Changing a nanobody's interface with a peptidase C39-like protein

The target was the peptidase C39-like domain-containing protein of Woeseia oceani.

Target sequence: MTLNDATNFIKEPYMTVTIQPDIQMQELRSVPQGALIQYGTRYGFRVPDGNDSAGRCGMALYSPDCDLFEIVFGSIRESALSFAACAVVLDIDLSAPAMRISTVAPPKASLYMAHGRPMFVVTYTDDEDFCLLDVTNGDIMAPDYNPTWSFPKWRICIEDKSGKMTPLIERVTAE

Starting nanobody, numbered sequentially along its chain: EVQLVESGGGVVQPGGSLRLSCVASRISSGLGSVAWYRQTPGNQRDWLATISSRGEPYYADSVKGRFTVSRDNAKNTVYLQMNSLRPEDTALYYCRDFVYGYWGQGTLVTVSS

Computed backbone of the complex, before any changes:
């Protein structure tokens, strides 16, 4: 007996069902670092897990009301929509000109070129300090105190196999 | 909880070299991104270098070319190689694991004749 028995499936005689296989509900512990996710009503990125053995799963979530990203830890039993199999595009809108700054500012959702890489400032819930999220890989890093560039207007999109762009995060204009 | 321990500090003459180590204990998943800082009395900590979890190094302009950060993941250790040391490098040197947010206790480097 083979696993590929020719009689092992039956097709329905009607409509074609289209499935979006690259967007999945996954347990947080199974979502790779750097992946774009939706957790509850907020979008963000999987980041390194918390510092204990309790299985807390790290996320950097965008909070448009506060104009910031913040570190949030979830339990291993929680799930999120995962865009890990999607092509994720960071789209910088230069209609709002880039700004030269003397150092990375306290938490605001501008995109920064810190350490020569595209980064968001992220706050810890229990810490007055901030850190940097490397958008390309999900690393959490020390602030870059060298002068850098800030890009105030951006969006994060996914691109499907047909090339269609769907924006998931657009920065709320901050003042 | 995770404990970070710096070592390798000491007294060295100007122009000399030292290699600092930052070792994590009680860590189950390894070190994340690690940064080195230094501090003199009465001043804020100065950032010196960061090494990402993937081994990519970044440096403050003030130490670029003289200091090299590296990691050995099998030993849960991050190193700071300091060359061409100057009296103004005299400080207490700290490492910090940025995923966990902890500071070590520091190791003292003194550059003097």
């Amino acid at each position: 007996m083979t696993l590929n028995d020719a009689t092992n499936f039956i097709k329905e005689p009607y409509m074609t069902v289209t499935i979006q296989p690259d967007i999945q509900m996954q347990e947080l512990r199974s979502v790779p670092q750097g992946a774009l996710i939706q957790y509850g009503t907020r979008y963000g990125f999987r980041v390194p897990d918390g510092n204990d053995s309790a299985g807390r799963c790290g996320m950097a979530l965008y909070s448009p009301d506060c104009d910031l990203f913040e570190i949030v830890f979830g339990s291993i039993r929680e799930s999120a929509l995962s865009f890990a199999a999607c092509a994720v595009v960071l789209d910088i809108d230069l209609s709002a000109p880039a700004m030269r700054i003397s150092t990375v500012a306290p938490p605001k959702a501008s995109l920064y070129m810190a350490h020569g890489r595209p980064m968001f400032v992220v706050t810890y819930t229990d810490d007055e300090d901030f850190c940097l999220l490397d958008v390309t890989n999900g690393d959490i890093m020390a602030p870059d105190y060298n002068p850098t560039w800030s890009f105030p207007k951006w969006r994060i999109c996914i691109e499907d196999k047909s090339g269609k762009m769907t924006p998931l995060i657009e920065r709320v204009t901050a003042e | 909880e995770v404990q970070l321990v710096e070592s390798g500090g000491g007294v060295v003459q100007p122009g000399g070299s030292l290699r600092l180590s930052c070792v994590a204990s009680r860590i189950s998943s390894g070190l994340g991104s690690v940064a080195w800082y230094r501090q003199t009395p009465g001043n804020q900590r100065d950032w010196l270098a960061t090494i990402s979890s993937r081994g990519e190094p970044y440096y403050a302009d003030s130490v670029k070319g003289r200091f090299t950060v590296s990691r050995d993941n099998a030993k849960n250790t991050v190193y700071l190689q300091m060359n061409s040391l100057r009296p103004e490098d005299t400080a207490l040197y700290y490492c910090r694991d940025f995923v966990y947010g902890y500071w070590g206790q520091g190791t003292l480097v003194t550059v003097s004749s």

All structures and effects described here were computed, not measured by experiment.

1. With T to W at position 50 and S to N at position 53, both in the binder's CDR2, predicted association deteriorated sharply. In the starting design, which served as the template, T50 had only grazed target M141 and A142, while S53 had hydrogen-bonded to target D139. The mutant could not be placed reliably. The bulky indole may have crowded the interface, or asparagine may have spoiled the hydrogen bond.

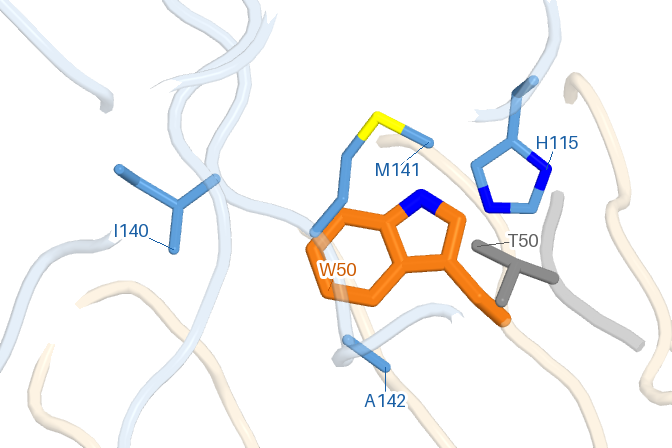
T to W at position 50 near target H115 and I140 to A142, with the old side chain gray, the new one orange and target residues blue. These views use one predicted model apiece and draw its polar contacts as dashes; the text goes by what most predictions agree on, which may be fewer bonds.

2. With S to R at position 52 and F to L at position 98, the binder was expected to bind far worse than the template. In CDR3, F98 had rested against target C131 and M141 to P143, whereas binder S52 had only brushed target D139. No dependable complex emerged, so the effects of enlarging one side chain and shrinking the other could not be separated.

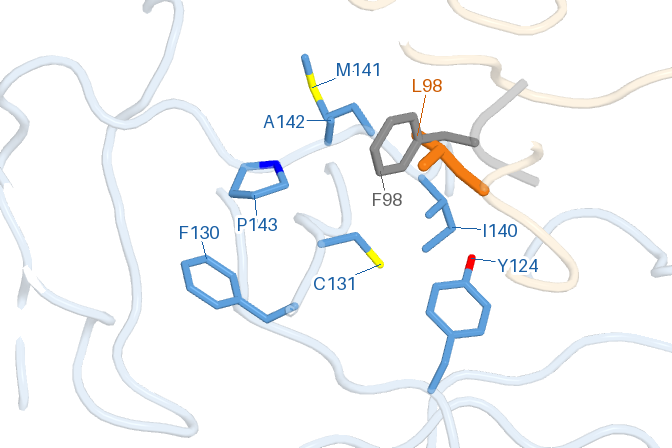
F to L at position 98 among target Y124, C131 and I140 to P143.

3. The changes S to K at position 33 and F to I at position 98 seemed to hurt predicted binding badly. S33, in CDR1, had hydrogen-bonded to the backbone of target I140. A long, charged lysine may have fitted poorly so near the target's main chain, although the mutant's placement was too uncertain to blame either change.

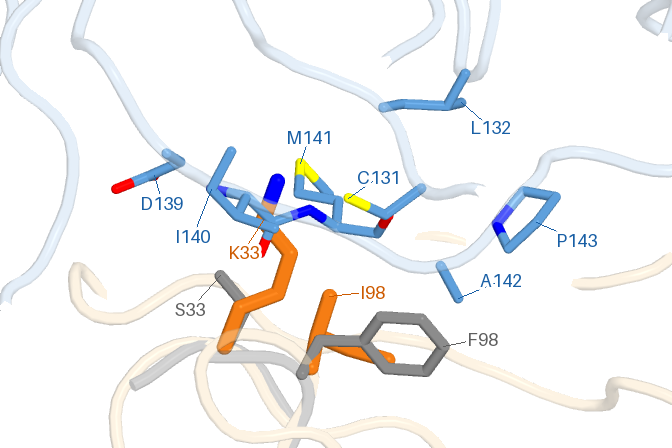
F to I at position 98 and S to K at position 33, overlaid on the template's pose near target C131 and D139 to P143.

4. The prediction was that F to I at position 98 and Y to K at position 100 greatly weakened binding. Binder Y100 had lain against target G50 and N51 in a loop. The mutant found no settled position, perhaps because CDR3 had given up two aromatic surfaces at once.

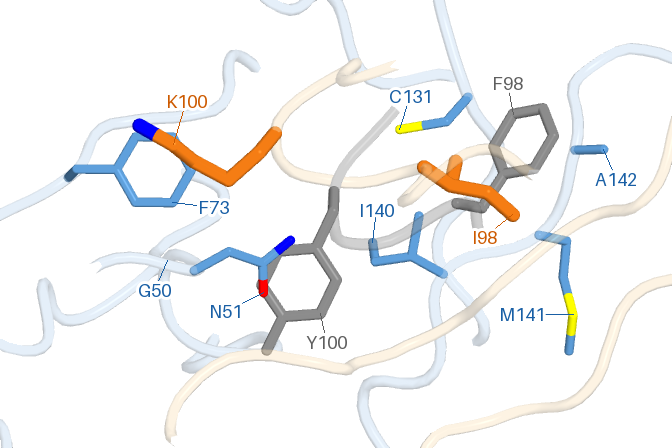
F to I at position 98 and Y to K at position 100, with target G50, N51, F73 and M141.

5. With T to L at position 50 and R to S at position 54, modelled association deteriorated severely. Binder R54 had touched target N137 and formed a salt bridge with target D139, which neutral serine could not replace. Leucine also added bulk at position 50. Either could have explained the lack of a reliable binding mode.

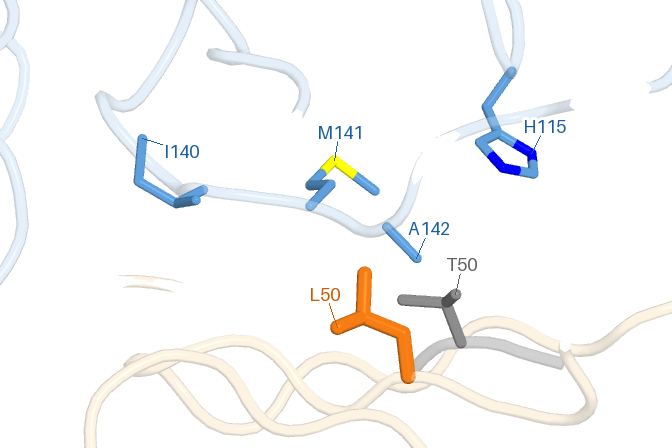
T to L at position 50 beside target H115 and I140 to A142.

6. With Y to D at position 58 and R to Y at position 96, the binder was predicted to bind far worse. Y58, in CDR2, had leaned on target H115, R117 and M141, and R96, in CDR3, had paired with target D127 and D129. Losing both a broad ring and a complementary charge plausibly explained why no trustworthy complex was obtained.

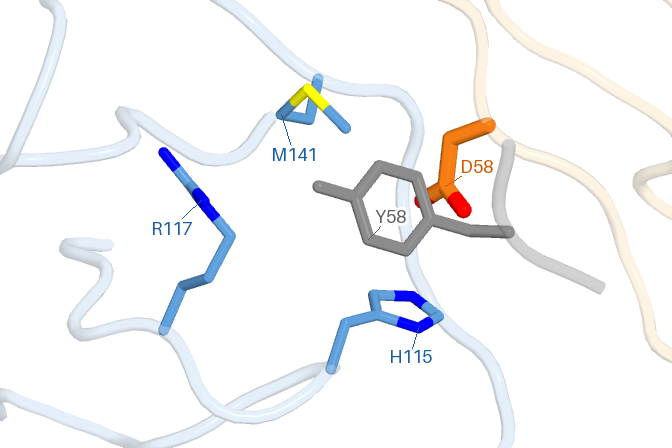
Y to D at position 58 beside target H115, R117 and M141.

7. The changes R to E at position 26 and F to L at position 98 seemed to help predicted binding, and this mutant became the template. Position 26, in CDR1, made no lasting contact in either form. L98 kept the backbone hydrogen bond to target Y124 and settled against target I140, M141 and A142, leaving C131 and P143. The binder shifted, so that its S52 gained a hydrogen bond to target D139 while its R96 lost the salt bridge to target D127. The smaller leucine may have allowed a better seating on this nonpolar patch, although its contribution was not isolated.

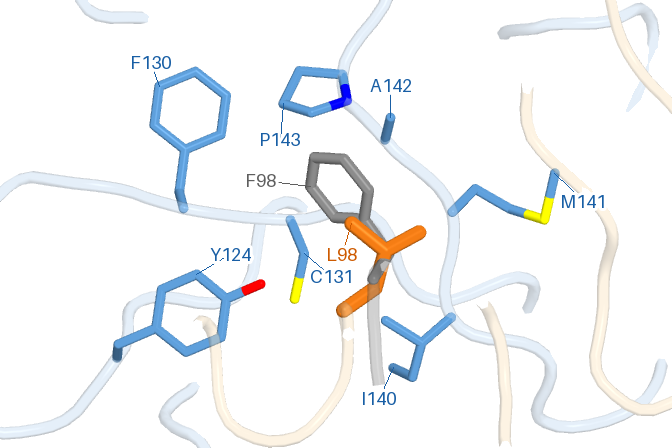
F to L at position 98 among target Y124, C131 and I140 to P143.

8. The prediction was that R to T at position 96 and Y to F at position 100 weakened binding greatly relative to the new template. R96 had retained a salt bridge to target D129, and Y100 had contacted target G50, N51, D52 and F73. The mutant's orientation was unresolved. Because phenylalanine preserved the ring, the lost charge was the likelier cause, though the missing hydroxyl may also have mattered.

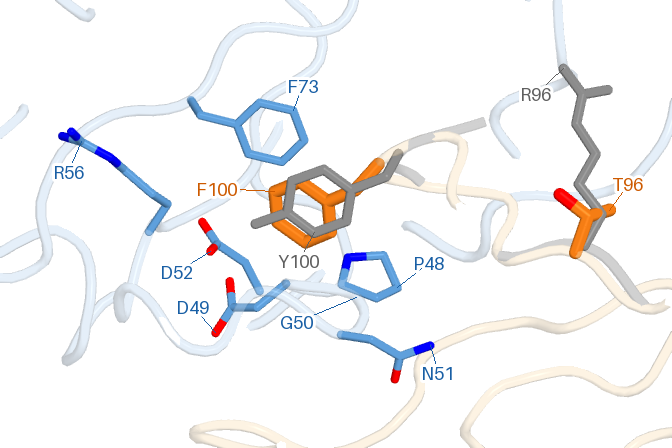
Y to F at position 100 and R to T at position 96, overlaid on the template's pose with target P48 to D52 and F73.

9. With L to Q at position 31 and L to V at position 98, predicted association deteriorated. In CDR1, L31 had scarcely reached target N51, whereas Q31 hydrogen-bonded to it through the binder's backbone. V98 still met target Y124, I140 and M141 but no longer A142, and binder S33 and S52 lost some packing. Valine was perhaps too short to fill the site.

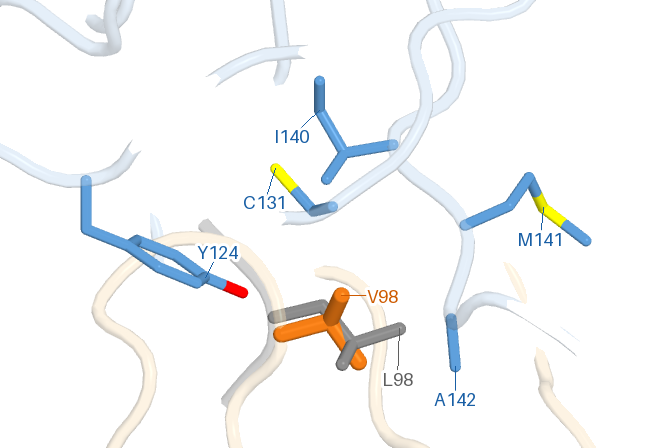
L to V at position 98 beside target Y124, C131 and I140 to A142.

10. With S to M at position 33 and Y to L at position 100, the binder was expected to bind worse. M33 touched target P48, D139 and I140 but lacked serine's hydrogen bond to the I140 backbone. L100 kept target G50 and F73 while losing N51 and D52. Binder S52 and S53 also lost hydrogen bonds to target D139 and Q33, respectively. The new packing apparently did not repay these losses.

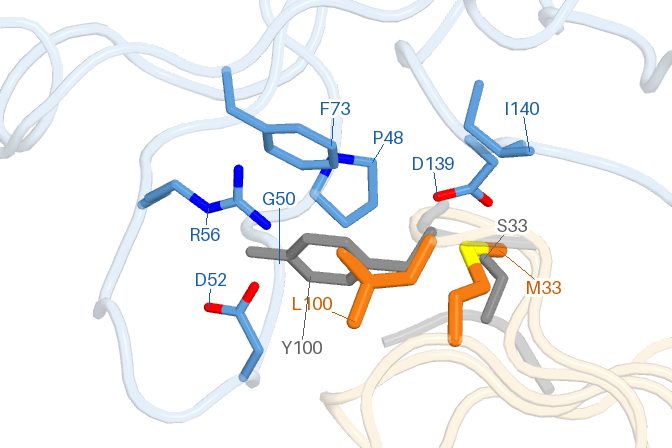
Y to L at position 100 and S to M at position 33, with target P48, G50, F73, D139 and I140.

11. The single change S to R at position 52 seemed to hurt predicted binding badly. In the template, S52 had sat against target D139 and hydrogen-bonded to it. Although arginine offered a complementary charge, the mutant had no reliable placement. The site probably had room only for a short side chain, and this change may also have accounted for mutant 2.

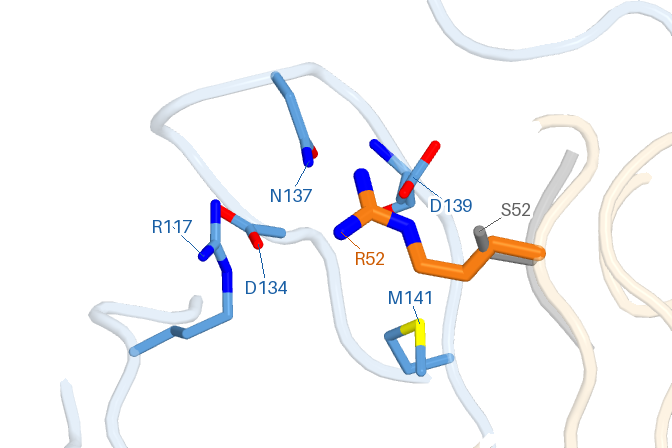
S to R at position 52, overlaid on the template's pose near target R117, D134 and D139.

12. The computed verdict was that R to N at position 96 greatly weakened binding. Asparagine was shorter and uncharged, so it could not reproduce the salt bridge to target D129, and no convincing complex formed. Made alone, this change supported the suspicion from mutant 8 that the arginine anchored CDR3.

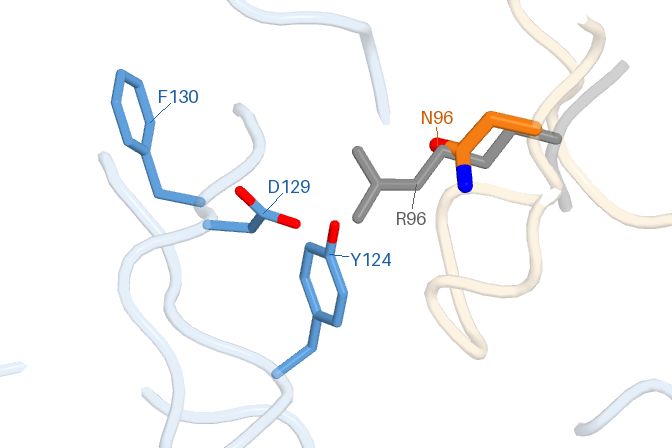
R to N at position 96 beside target Y124, D129 and F130.

13. With S to D at position 29, modelled association deteriorated. S29, in CDR1, had lightly touched target N51 and S53, whereas D29 made no persistent contact. Elsewhere, binder R54 stopped packing against target D139. These small differences did not clearly explain the result.

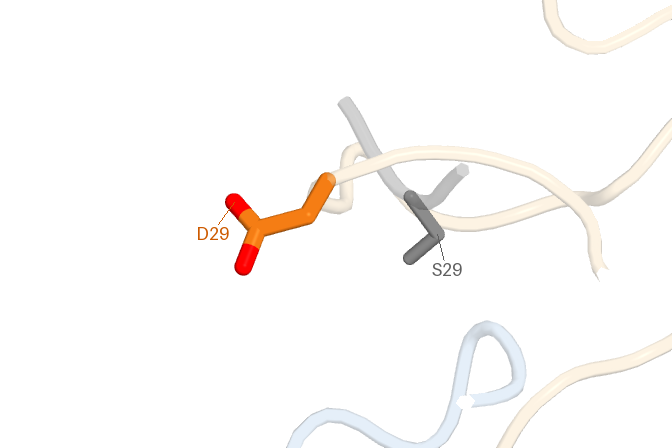
S to D at position 29, with the template overlaid on the mutant's pose and no target residue near enough to draw.

14. With Y to W at position 58 and V to T at position 99, the binder was predicted to bind better, and this mutant became the template. W58 kept the contacts with target H115 and M141 and added R117. T99 stayed against target P48 and F73, exchanged I140 for D49, and hydrogen-bonded to the P48 backbone. Binder S28 also gained hydrogen bonds to the backbone of target D52 and S53. Both the broader ring and a hydroxyl on a valine-sized side chain may have contributed.

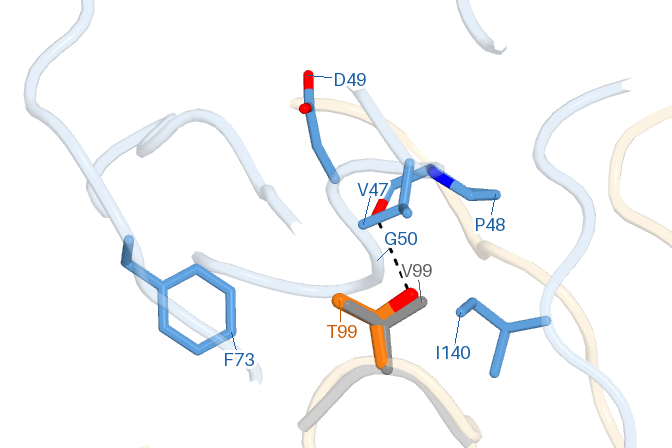
V to T at position 99 among target V47 to G50, F73 and I140.

15. The changes S to T at position 53 and L to R at position 98 seemed to hurt modelled binding severely. Binder S53 had hydrogen-bonded to target Q33 and touched P48, while L98 had covered target I140, M141 and A142. The mutant could not be positioned with confidence. A charge on that nonpolar patch was the likelier cause, though threonine's extra methyl group could have interfered too.

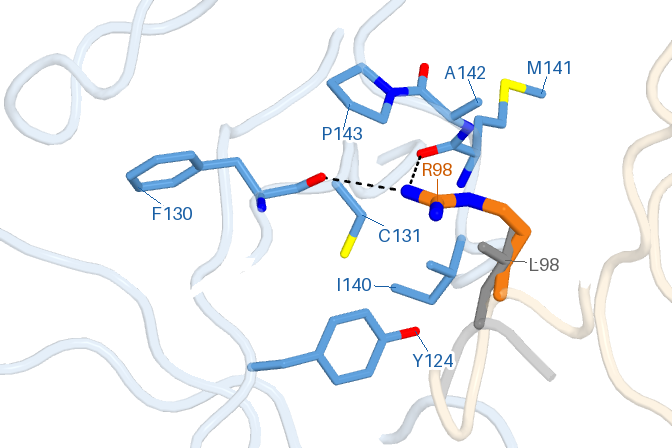
L to R at position 98 among target Y124, C131 and I140 to P143.

16. The prediction was that S to Q at position 28 and T to F at position 50 weakened binding greatly. S28 had hydrogen-bonded to the backbone of target D52, S53 and G55, and T50 had rested on target M141. No clear binding mode remained. As in mutants 1 and 5, a larger residue at position 50 may have lacked room, but each case included a second change.

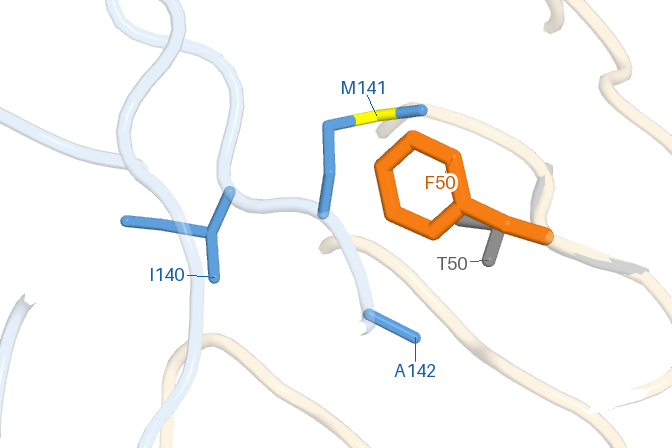
T to F at position 50, overlaid on the template's pose beside target I140, M141 and A142.

17. With G to T at position 32, predicted association improved, and the change was kept. G32, in CDR1, had only skimmed target P48, G50 and N51, whereas T32 pressed against target D49. Binder S28 lost its hydrogen bonds to target D52 and S53. The added contact, perhaps together with a less flexible CDR1, apparently outweighed that loss.

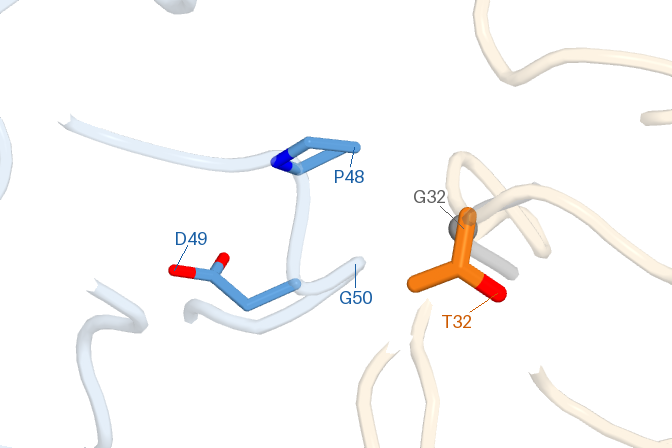
G to T at position 32 beside target P48, D49 and G50.

Mutant 17 was the best design overall, with a confidently modelled interface and far better predicted binding than the start. It carried R to E at position 26, G to T at position 32, Y to W at position 58, F to L at position 98 and V to T at position 99.

Final sequence: EVQLVESGGGVVQPGGSLRLSCVASEISSGLTSVAWYRQTPGNQRDWLATISSRGEPWYADSVKGRFTVSRDNAKNTVYLQMNSLRPEDTALYYCRDLTYGYWGQGTLVTVSS

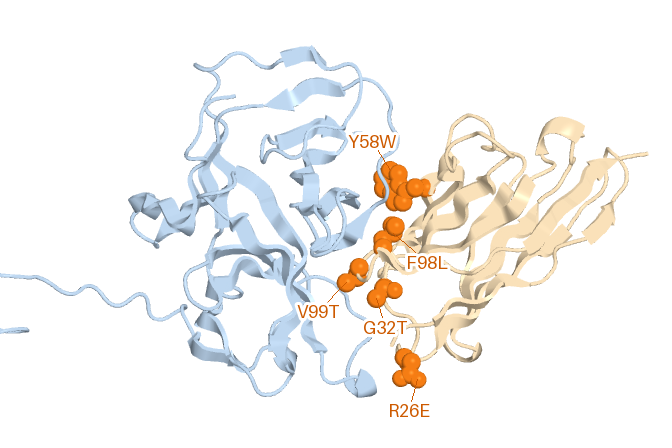
The final complex, with the target pale blue, the binder pale orange and side chains that differ from the start as orange spheres.

The predictions favored a binder that covered target I140, M141 and A142 with a medium-sized nonpolar side chain, leucine at position 98, and set the broad rings of its W47 and W58 against target H115. They also favored arginine at binder position 96, paired with target D129. Small polar side chains suited the closest approaches: binder S33 at the backbone of target I140, T50 at target M141, and binder S52 and S53 at target D139, where R54 added a salt bridge. Along the target loop from P48 to G50, the preferred binder had threonines at positions 32 and 99 and tyrosine at 100, combining packing with hydrogen bonds to the target's backbone.

The clearest things to avoid were losing the arginine at binder position 96, introducing one at 52 and, less severely, placing aspartate at 29. On the weaker evidence of paired changes, the predictions also disfavored larger side chains at 33 and 50, charged or beta-branched residues at 98, and replacement of the tyrosine at 100.